The surface covered by this antibody Fv was largely helical, with an acidic patch lying beside a group of aromatic and aliphatic side chains. It belonged to a dihydroneopterin aldolase/epimerase domain-containing protein from Candidatus Mesenet.

Target: MQKIRIKNLPAYAKIGCYNWEKVITQKLLITVIISINVGAANINAPVVDYYEFSQDIKSFAQGCECNFLEEMAKKLLDYIMLNDKILHCYLQILKPSALDGVGEVSVIIEK

Starting design: VH: DVQLQESGPSLVKPSQTLSLTCSVTGDSLTRGRSSWIRKFPGNRLEYMGYVYYSGSYGYNPSLKSRISITRDTSKNQYYLDLNSVTTEDTATYYCANNRDGYWGQGTLVTVSA VL: DIVLTQSPATLSVTPGNSVSLSCRASQSLEHAVHWYQQKSHESPRLLIKFASNLESGIPSRFSGSGSGTDFTLSINSVETEDFGMYFCQQPVPGSRTFGGGTKLEIK

Computed backbone of the complex, before any changes:
Amino acid sequence: MQKIRIKNLPAYAKIGCYNWEKVITQKLLITVIISINVGAANINAPVVDYYEFSQDIKSFAQGCECNFLEEMAKKLLDYIMLNDKILHCYLQILKPSALDGVGEVSVIIEK
Amino acid sequence: DVQLQESGPSLVKPSQTLSLTCSVTGDSLTRGRSSWIRKFPGNRLEYMGYVYYSGSYGYNPSLKSRISITRDTSKNQYYLDLNSVTTEDTATYYCANNRDGYWGQGTLVTVSA
Amino acid sequence: DIVLTQSPATLSVTPGNSVSLSCRASQSLEHAVHWYQQKSHESPRLLIKFASNLESGIPSRFSGSGSGTDFTLSINSVETEDFGMYFCQQPVPGSRTFGGGTKLEIK
Repeated sequence: MQKIRIKNLPAYAKIGCYNWEKVITQKLLITVIISINVGAANINAPVVDYYEFSQDIKSFAQGCECNFLEEMAKKLLDYIMLNDKILHCYLQILKPSALDGVGEVSVIIEK
Repeated sequence: DVQLQESGPSLVKPSQTLSLTCSVTGDSLTRGRSSWIRKFPGNRLEYMGYVYYSGSYGYNPSLKSRISITRDTSKNQYYLDLNSVTTEDTATYYCANNRDGYWGQGTLVTVSA
Repeated sequence: DIVLTQSPATLSVTPGNSVSLSCRASQSLEHAVHWYQQKSHESPRLLIKFASNLESGIPSRFSGSGSGTDFTLSINSVETEDFGMYFCQQPVPGSRTFGGGTKLEIK
């Protein structure tokens, strides 16, 4: 079993309940750790392509018009786990501006 | 401005290998996924597979034993090889790049004895 | 494999009227569905990513909605340039599939 980490992948998405949040994109930082079974993989056909995986995560998050970070996290995790080669996934979504610049809030979910 | 152009034979006999080339011109688009998609008579689309600039690839399971997608980054080209073709492989073949945002014009390949 | 079923197969509309095209997935995709347009003698053109994200350069009369298994492409006030084939696609790595398409034609 092998783990792959993508750390602090930037995504710009509409997130939040206020009217201005529904029209203005906000920067999010996404960290993903996946566990994969490498027993069937080979050098020329890896189980997960890092570039494609990171681009799909970014595009998915940017298309998610969610009211809460928890909602986006659940949807993104469920999307990631549609790939049956992925055994486990740890997902963190950080919203740097959530506390008016006095701190950071992140949601962490795994399965 | 990015342009993709498919090239290769328009007629292939059953049991032969279908070989196509996608040539990319314009801005550098050797980054990201380079894909082959085909459209059958009757307008059904099938995603055939892809190759990345790195050489990593993935194929449609229904084609896995017959398909090979490769690239030559020095020529800004990628290639499709489909072995053991039958008349059911008659289709218009498209190459696409940059996460399928840029498509070639397509090339009709007829498989006929 | 994930099967995408599009309906109707053909939809006739008078320009100026609005239409909705349906795509149903055999299993939940959350919002991971893309929409393509293909006009006669042209290559497919990506319209919408992830159910509702309109691609740059696509007219605002196009919109998408849905999640789970049911997805809709809507066209407000159809223009003559909109006639052609419309396909939904699921982008799940390893098995990307297209729906059977809906032909939008002039009534």

Numbering is sequential along each chain. H: and L: mark the binder's heavy and light chains, and target residues have no prefix. All structures, and all verdicts on whether binding rose, fell or held, were computed rather than measured.

At the start, the heavy chain lay around D49, Y51 and E52, while the light chain covered F60, Y79 and their neighbours.

## Variant 1

L:E30I/L:P93R was evaluated for its effect on binding, and the prediction was strongly favorable. In CDR-L1, L:E30 had held a negative charge near D78. Isoleucine kept the packing on F60 and D78 and added K75 and Y79, plausibly replacing repulsion with hydrophobic contact. L:R93 in CDR-L3 only grazed L82. The pose also shifted, and H:S54 gained a hydrogen bond to D49, so the credit could not be divided. Both mutations entered the parent sequence.

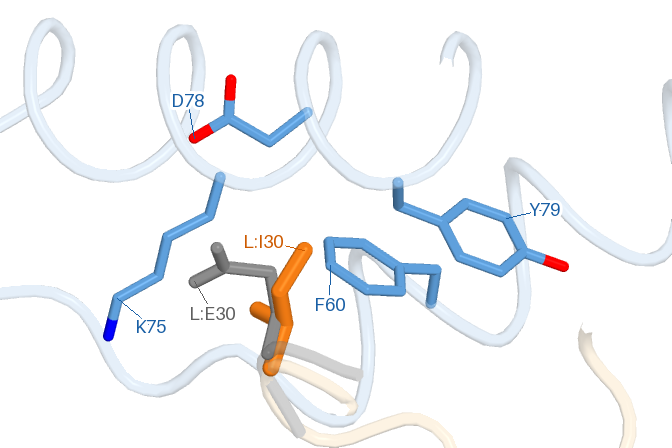
L:E30I is shown with the old side chain gray, the new one orange, and target residues F60, K75, D78 and Y79 blue. Dashes in these pictures mark polar contacts in a single prediction; only those that persist from model to model count as bonds in the text.

## Variant 2

H:R31H/L:F50I left the Fv a much weaker predicted binder than the parent sequence. H:R31 in CDR-H1 had rested on Y51, and L:F50 in CDR-L2 had spanned D56, S59, F60 and Y79. Losing that broad aromatic contact may have mattered, but the variant could not be placed reliably on the target. It was dropped.

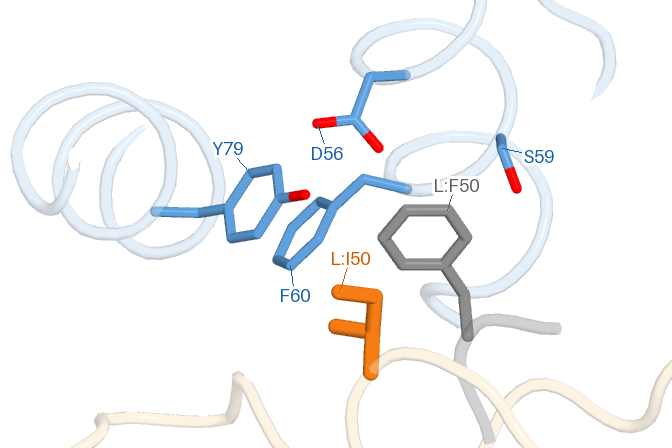
L:F50I is shown with target residues D56, S59, F60 and Y79.

## Variant 3

Predicted engagement of the target by H:Y53N/L:I30Y waned sharply, and the parent sequence stood. L:Y30 hydrogen-bonded to D78 and reached L82 but gave up K75 and Y79, suggesting that the ring fitted less well than isoleucine. In CDR-H2, H:N53 lost the tyrosine's marginal contact with D49. The salt bridge from H:R33 to E52 also disappeared.

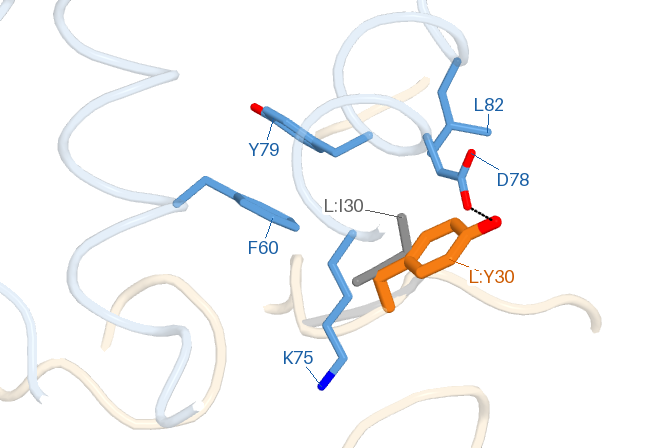
L:I30Y is shown with target residues F60, K75, D78, Y79 and L82.

## Variant 4

Against the parent sequence, H:S54T/L:P91S likely lost on predicted binding and was set aside. In CDR-H2, H:T54 stayed against P46 but lacked the serine's hydrogen bond to D49. L:S91 in CDR-L3 brushed Y79, while neighbouring L:V92 lost its packing there. Either loss could have contributed.

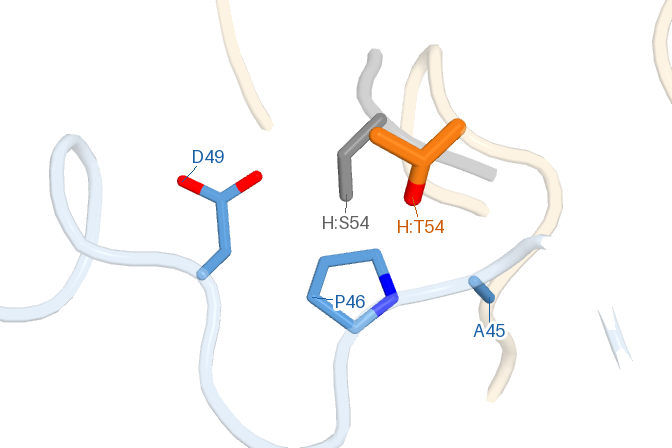
H:S54T is shown with target residues A45, P46 and D49.

## Variant 5

With H:S34W/L:V33L made, binding was expected to be poorer. Neither position, in CDR-H1 and CDR-L1 respectively, held a stable target contact before or after. The larger side chains may have acted indirectly by disturbing the loops: H:R33 switched its salt bridge from E52 to D56, and H:R99 lost its own to D56. Neither mutation was kept.

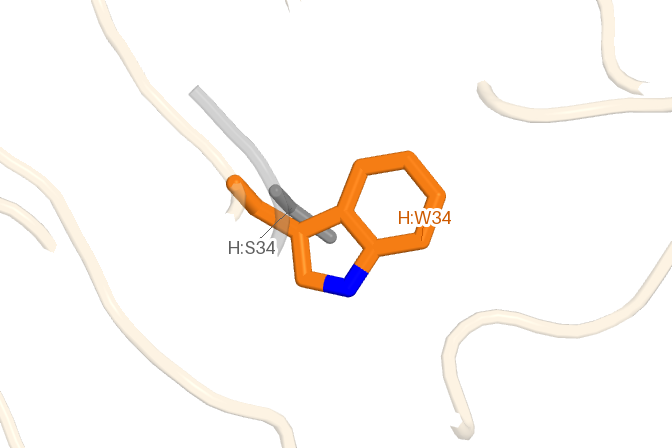
H:S34W is shown with no target residue close enough to draw.

## Variant 6

H:G32D/H:R33Y/H:Y53N/L:N53D was assessed for binding, and the computed call was strongly unfavorable. In CDR-H1, H:D32 gained a hydrogen bond to Y51, but H:Y33 lost the arginine's salt bridge to E52. H:N53 made no lasting contact. In CDR-L2, L:D53 exchanged hydrogen bonds to the S59 and G63 backbone for a like charge near E65, and the pose shifted. A more negative binder probably suited these acidic sites poorly. The parent sequence was retained.

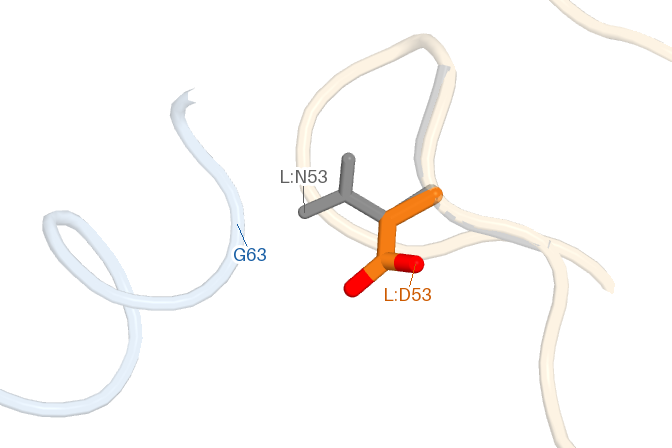
L:N53D is shown near target residue G63, with the old binder laid onto the new pose.

## Variant 7

L:H31I/L:P91S left the Fv a stronger predicted binder and became the parent sequence. In CDR-L1, isoleucine gave up the histidine's hydrogen bond to the F60 backbone but still lay against F60, G63 and C64. L:S91 again brushed Y79 as L:V92 left it, and L:S52 gained hydrogen bonds to E65 and the G63 backbone. Since L:P91S had also appeared in the unfavorable variant 4, the nonpolar L:I31 seemed the likelier source of the gain, though it was not tested alone.

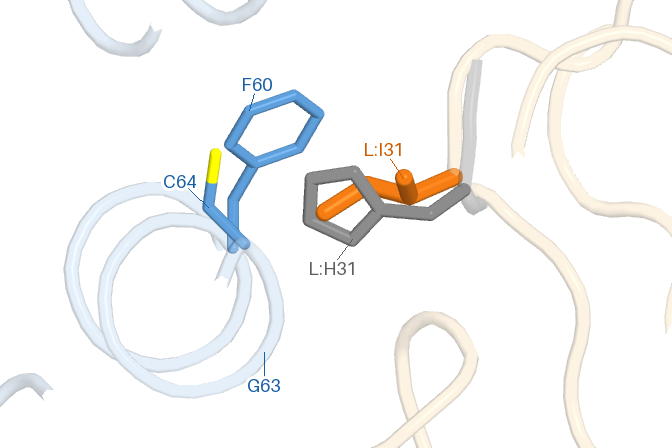
L:H31I is shown with target residues F60, G63 and C64.

## Variant 8

Modelled engagement by H:G32H/H:G55W/L:I30Y/L:I31V fell steeply. The pose moved, with H:W55 in CDR-H2 lying on A45 and P46 and H:H32 finding no stable partner. L:Y30 lost K75 and D78, while L:V31 left F60, G63 and C64 for S59 and Q62. The new contacts apparently did not make up for the disrupted CDR-L1 packing, and the variant was discarded.

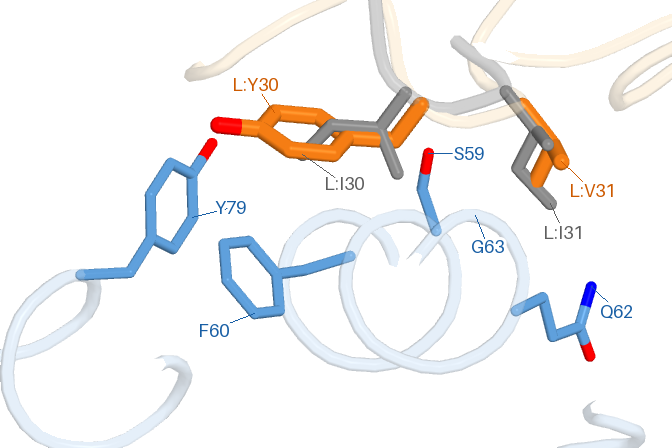
L:I30Y/L:I31V is shown with target residues S59, F60, Q62, G63 and Y79, the old binder laid onto the new pose.

## Variant 9

Against the parent sequence, H:Y57I/H:R99D/L:S52L/L:G94K likely won on predicted binding. In CDR-H3, H:D99 gave up the arginine's salt bridges to E52 and D56 and, like H:I57 in CDR-H2, held no stable contact. L:L52 in CDR-L2 traded hydrogen bonds for packing on E65, and L:K94 in CDR-L3 just reached E52.

The pose shifted, bringing H:Y50 into a hydrogen bond with E52 and H:Y52 against Y51. This rearrangement may have helped, since the mutated residues' own contacts did not explain the gain. All four mutations were carried forward.

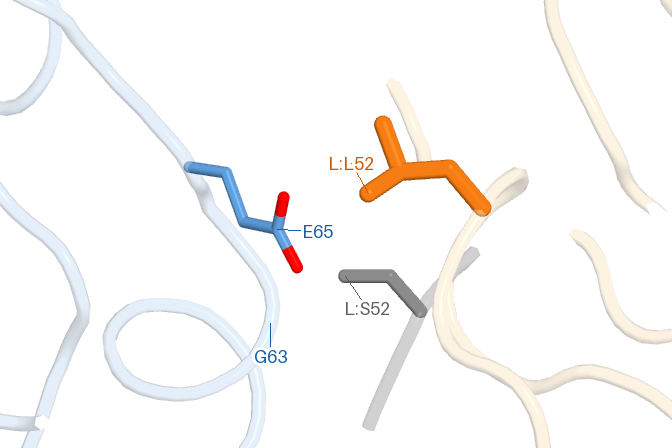
L:S52L is shown with target residues G63 and E65.

## Variant 10

With H:R33I/H:Y52W/L:A32L/L:R93S introduced, binding was expected to be far poorer. In the parent sequence, H:R33 had paired with E52 and D56, H:Y52 had lain on Y51 and E52, L:A32 had sat against Y79, and L:R93 had grazed L82. Lost charge pairing and crowding were both plausible, but no dependable pose emerged to distinguish them. The variant was dropped.

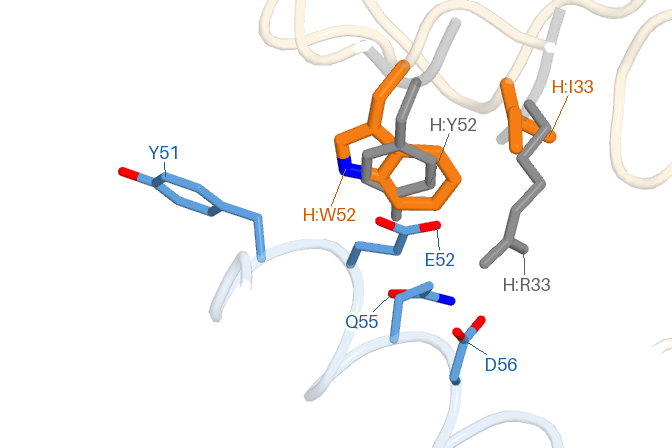
H:Y52W/H:R33I is shown with target residues Y51, E52, Q55 and D56, the variant laid onto the earlier pose.

## Variant 11

H:S54H/L:F50L/L:N53S/L:S91G was evaluated for binding, and the prediction was unfavorable. H:H54 kept Y51 but lost the D49 hydrogen bond, and L:L50 no longer reached S59. L:S53 bonded to E65 instead of the G63 backbone, while the L:G91 backbone bonded to Y79. These new bonds seemingly did not offset the losses, which included the packing of L:I30 on F60. The parent sequence stood.

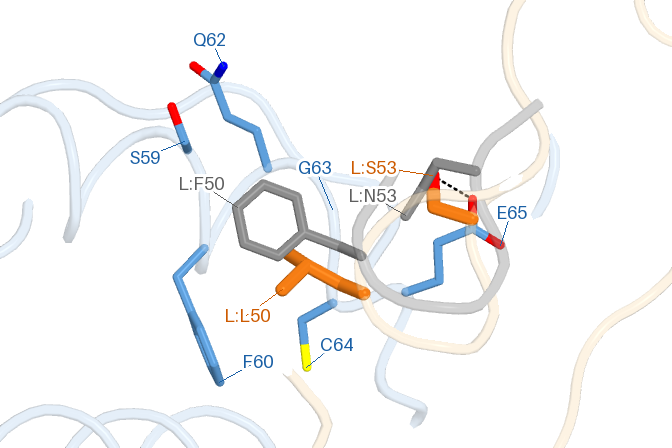
L:F50L/L:N53S is shown with target residues S59, F60 and Q62 through E65.

## Variant 12

H:S54T/H:N98L left the Fv about as good a predicted binder as the parent sequence, which was kept. Threonine preserved the packing on Y51 and, unlike in variant 4, the hydrogen bond to D49, suggesting that either hydroxyl side chain could serve in this pose. Neither H:N98 nor H:L98 in CDR-H3 made steady contact.

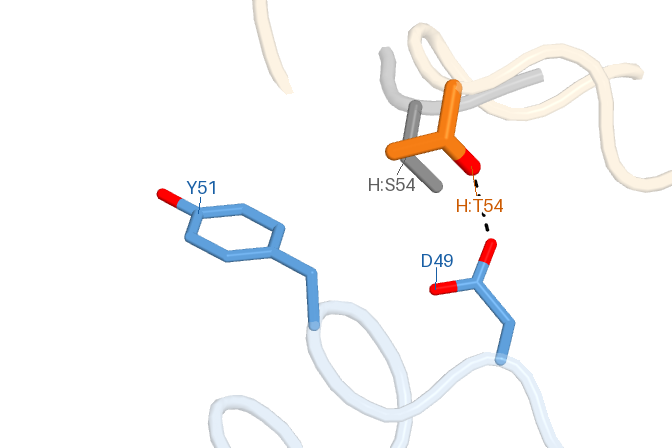
H:S54T is shown with target residues D49 and Y51.

## Variant 13

Predicted engagement by H:S54T/L:S95T persisted essentially unchanged. H:T54 again bonded to D49 and lay against Y51. L:T95 in CDR-L3, like the serine before it, had no stable partner. Added packing by H:T54 on D49 and by L:K94 on E52 brought no evident benefit, and the mutations were not adopted.

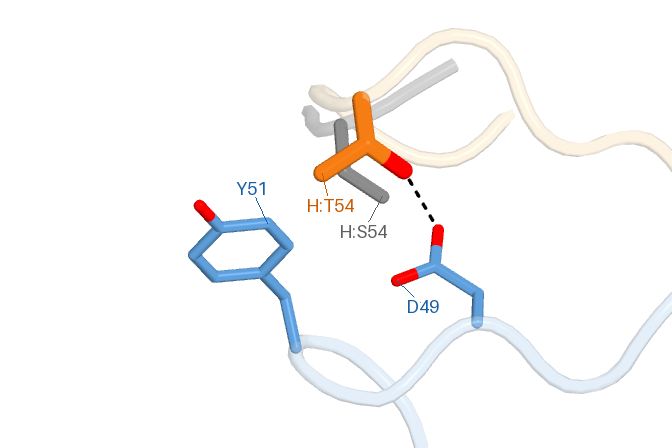
H:S54T is shown beside target residues D49 and Y51.

## Variant 14

Against the parent sequence, H:Y52R/H:S56Y/L:I31W/L:N53H likely lost heavily on predicted binding. Every mutation replaced a contacting residue: H:Y52 on Y51 and E52, H:S56 on D49 and E52, L:I31 on F60 and C64, and L:N53 on G63. The longer or bulkier replacements may not have fitted, but the pose was too uncertain to tell. None was kept.

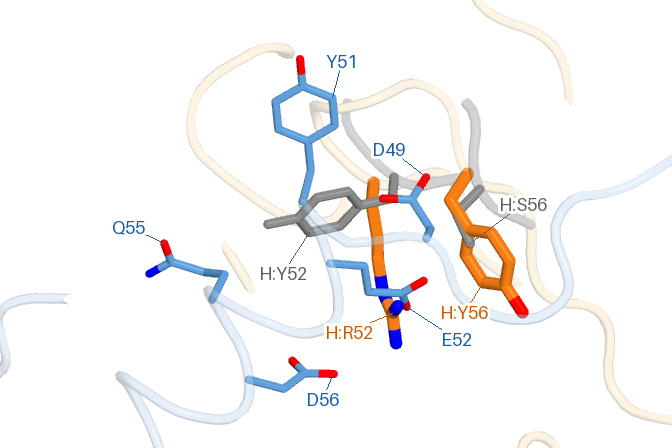
H:Y52R/H:S56Y is shown with target residues D49, Y51, E52, Q55 and D56, the variant laid onto the earlier pose.

## Variant 15

With L:I30M/L:I31M made, binding was expected to be much poorer. L:M30 lay on K75, D78 and L82 and L:M31 on K75, so both had left F60, and L:L52 also lost E65. Hydrophobicity alone seemed insufficient, and the compact, branched isoleucines probably fitted better than flexible methionines. The isoleucines stayed.

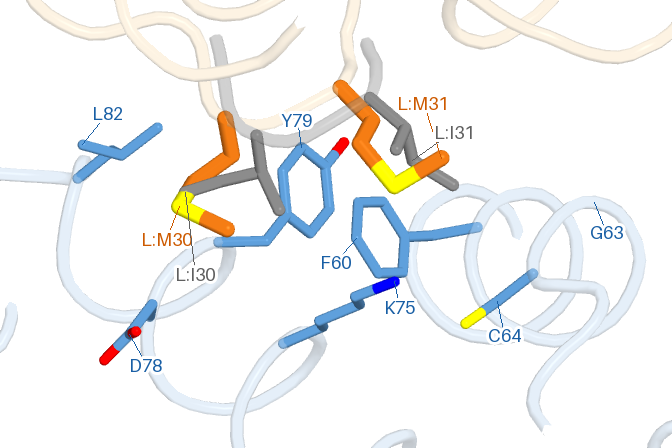
L:I30M/L:I31M is shown with target residues including F60, C64, K75, D78, Y79 and L82.

## Variant 16

H:S56Y/L:L52Y was assessed for binding, and the computed call was strongly unfavorable. In CDR-H2, H:Y56 rested on D49 and Y51 but lost the serine's hydrogen bond to E52. L:Y52 left E65 and only skimmed G63. The rings were perhaps too large to reproduce the close contacts they replaced, and the parent sequence was retained.

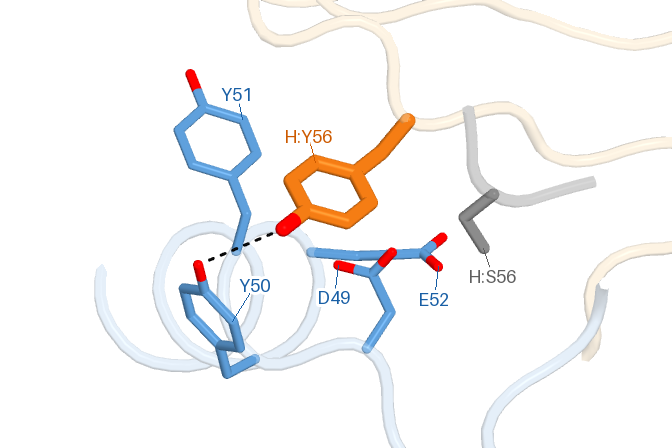
H:S56Y is shown with target residues D49, Y50, Y51 and E52.

## Variant 17

H:S54E/H:S56R left the Fv a far weaker predicted binder and was discarded. H:E54 lost D49 and Y51, plausibly through repulsion from the aspartate. H:R56 formed a salt bridge to D49 and lay on the target's P46 and Y50, but the serine's bond to E52 was gone, as was the packing of H:Y50 on E52.

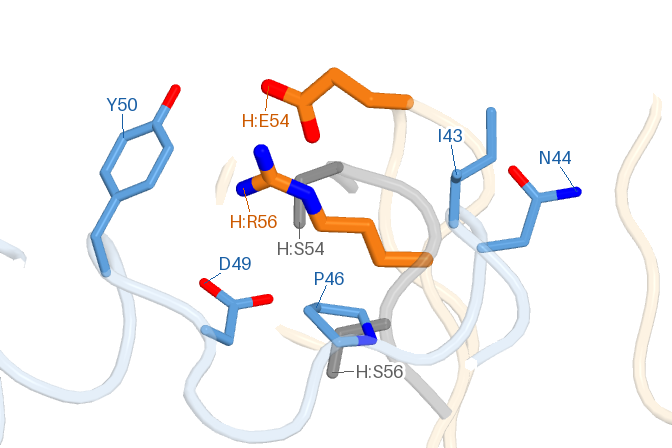
H:S56R/H:S54E is shown with target residues I43, N44, P46, D49 and Y50, the old binder laid onto the new pose.

## Final design

Variant 9 was the overall best, with a confidently modelled interface and far better predicted binding than the start. It carried H:Y57I/H:R99D and L:E30I/L:H31I/L:S52L/L:P91S/L:P93R/L:G94K.

Final sequence: VH: DVQLQESGPSLVKPSQTLSLTCSVTGDSLTRGRSSWIRKFPGNRLEYMGYVYYSGSIGYNPSLKSRISITRDTSKNQYYLDLNSVTTEDTATYYCANNDDGYWGQGTLVTVSA VL: DIVLTQSPATLSVTPGNSVSLSCRASQSLIIAVHWYQQKSHESPRLLIKFALNLESGIPSRFSGSGSGTDFTLSINSVETEDFGMYFCQQSVRKSRTFGGGTKLEIK

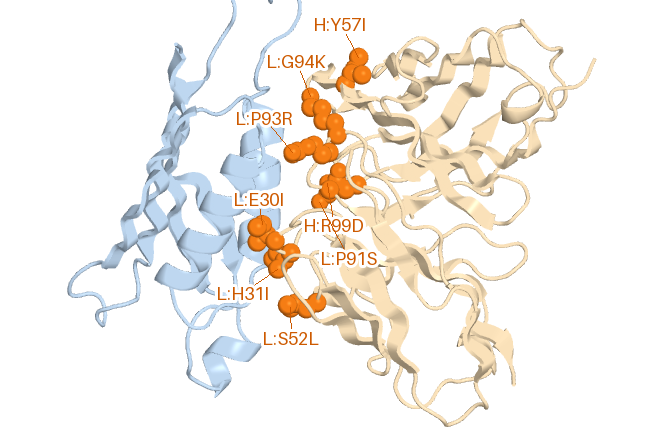
The final complex is shown with the target pale blue, the binder pale orange, and side chains that differ from the start as orange spheres.

On the light chain, the predictions favored nonpolar packing around F60 and Y79: isoleucine at L:30 and L:31, a small L:A32 and an aromatic L:F50. At the margins, L:V92 covered L82, L:L52 rested on E65, and L:N53 bonded to the G63 backbone.

On the heavy chain, they favored a positive H:R33 against E52 and D56, tyrosines at H:50 and H:52 around Y51 and E52, and small hydroxyl side chains for the acids: serine or threonine at H:54 for D49, and serine at H:56 for E52.

They disfavored acidic residues facing D49, E65 or D78, tyrosine or methionine at L:30, methionine or tryptophan at L:31, and large side chains at H:54 or H:56. These preferences were inferred from mutations made in combination. Overall, the predictions favored a close fit around F60 together with hydrogen bonds to D49 and E52.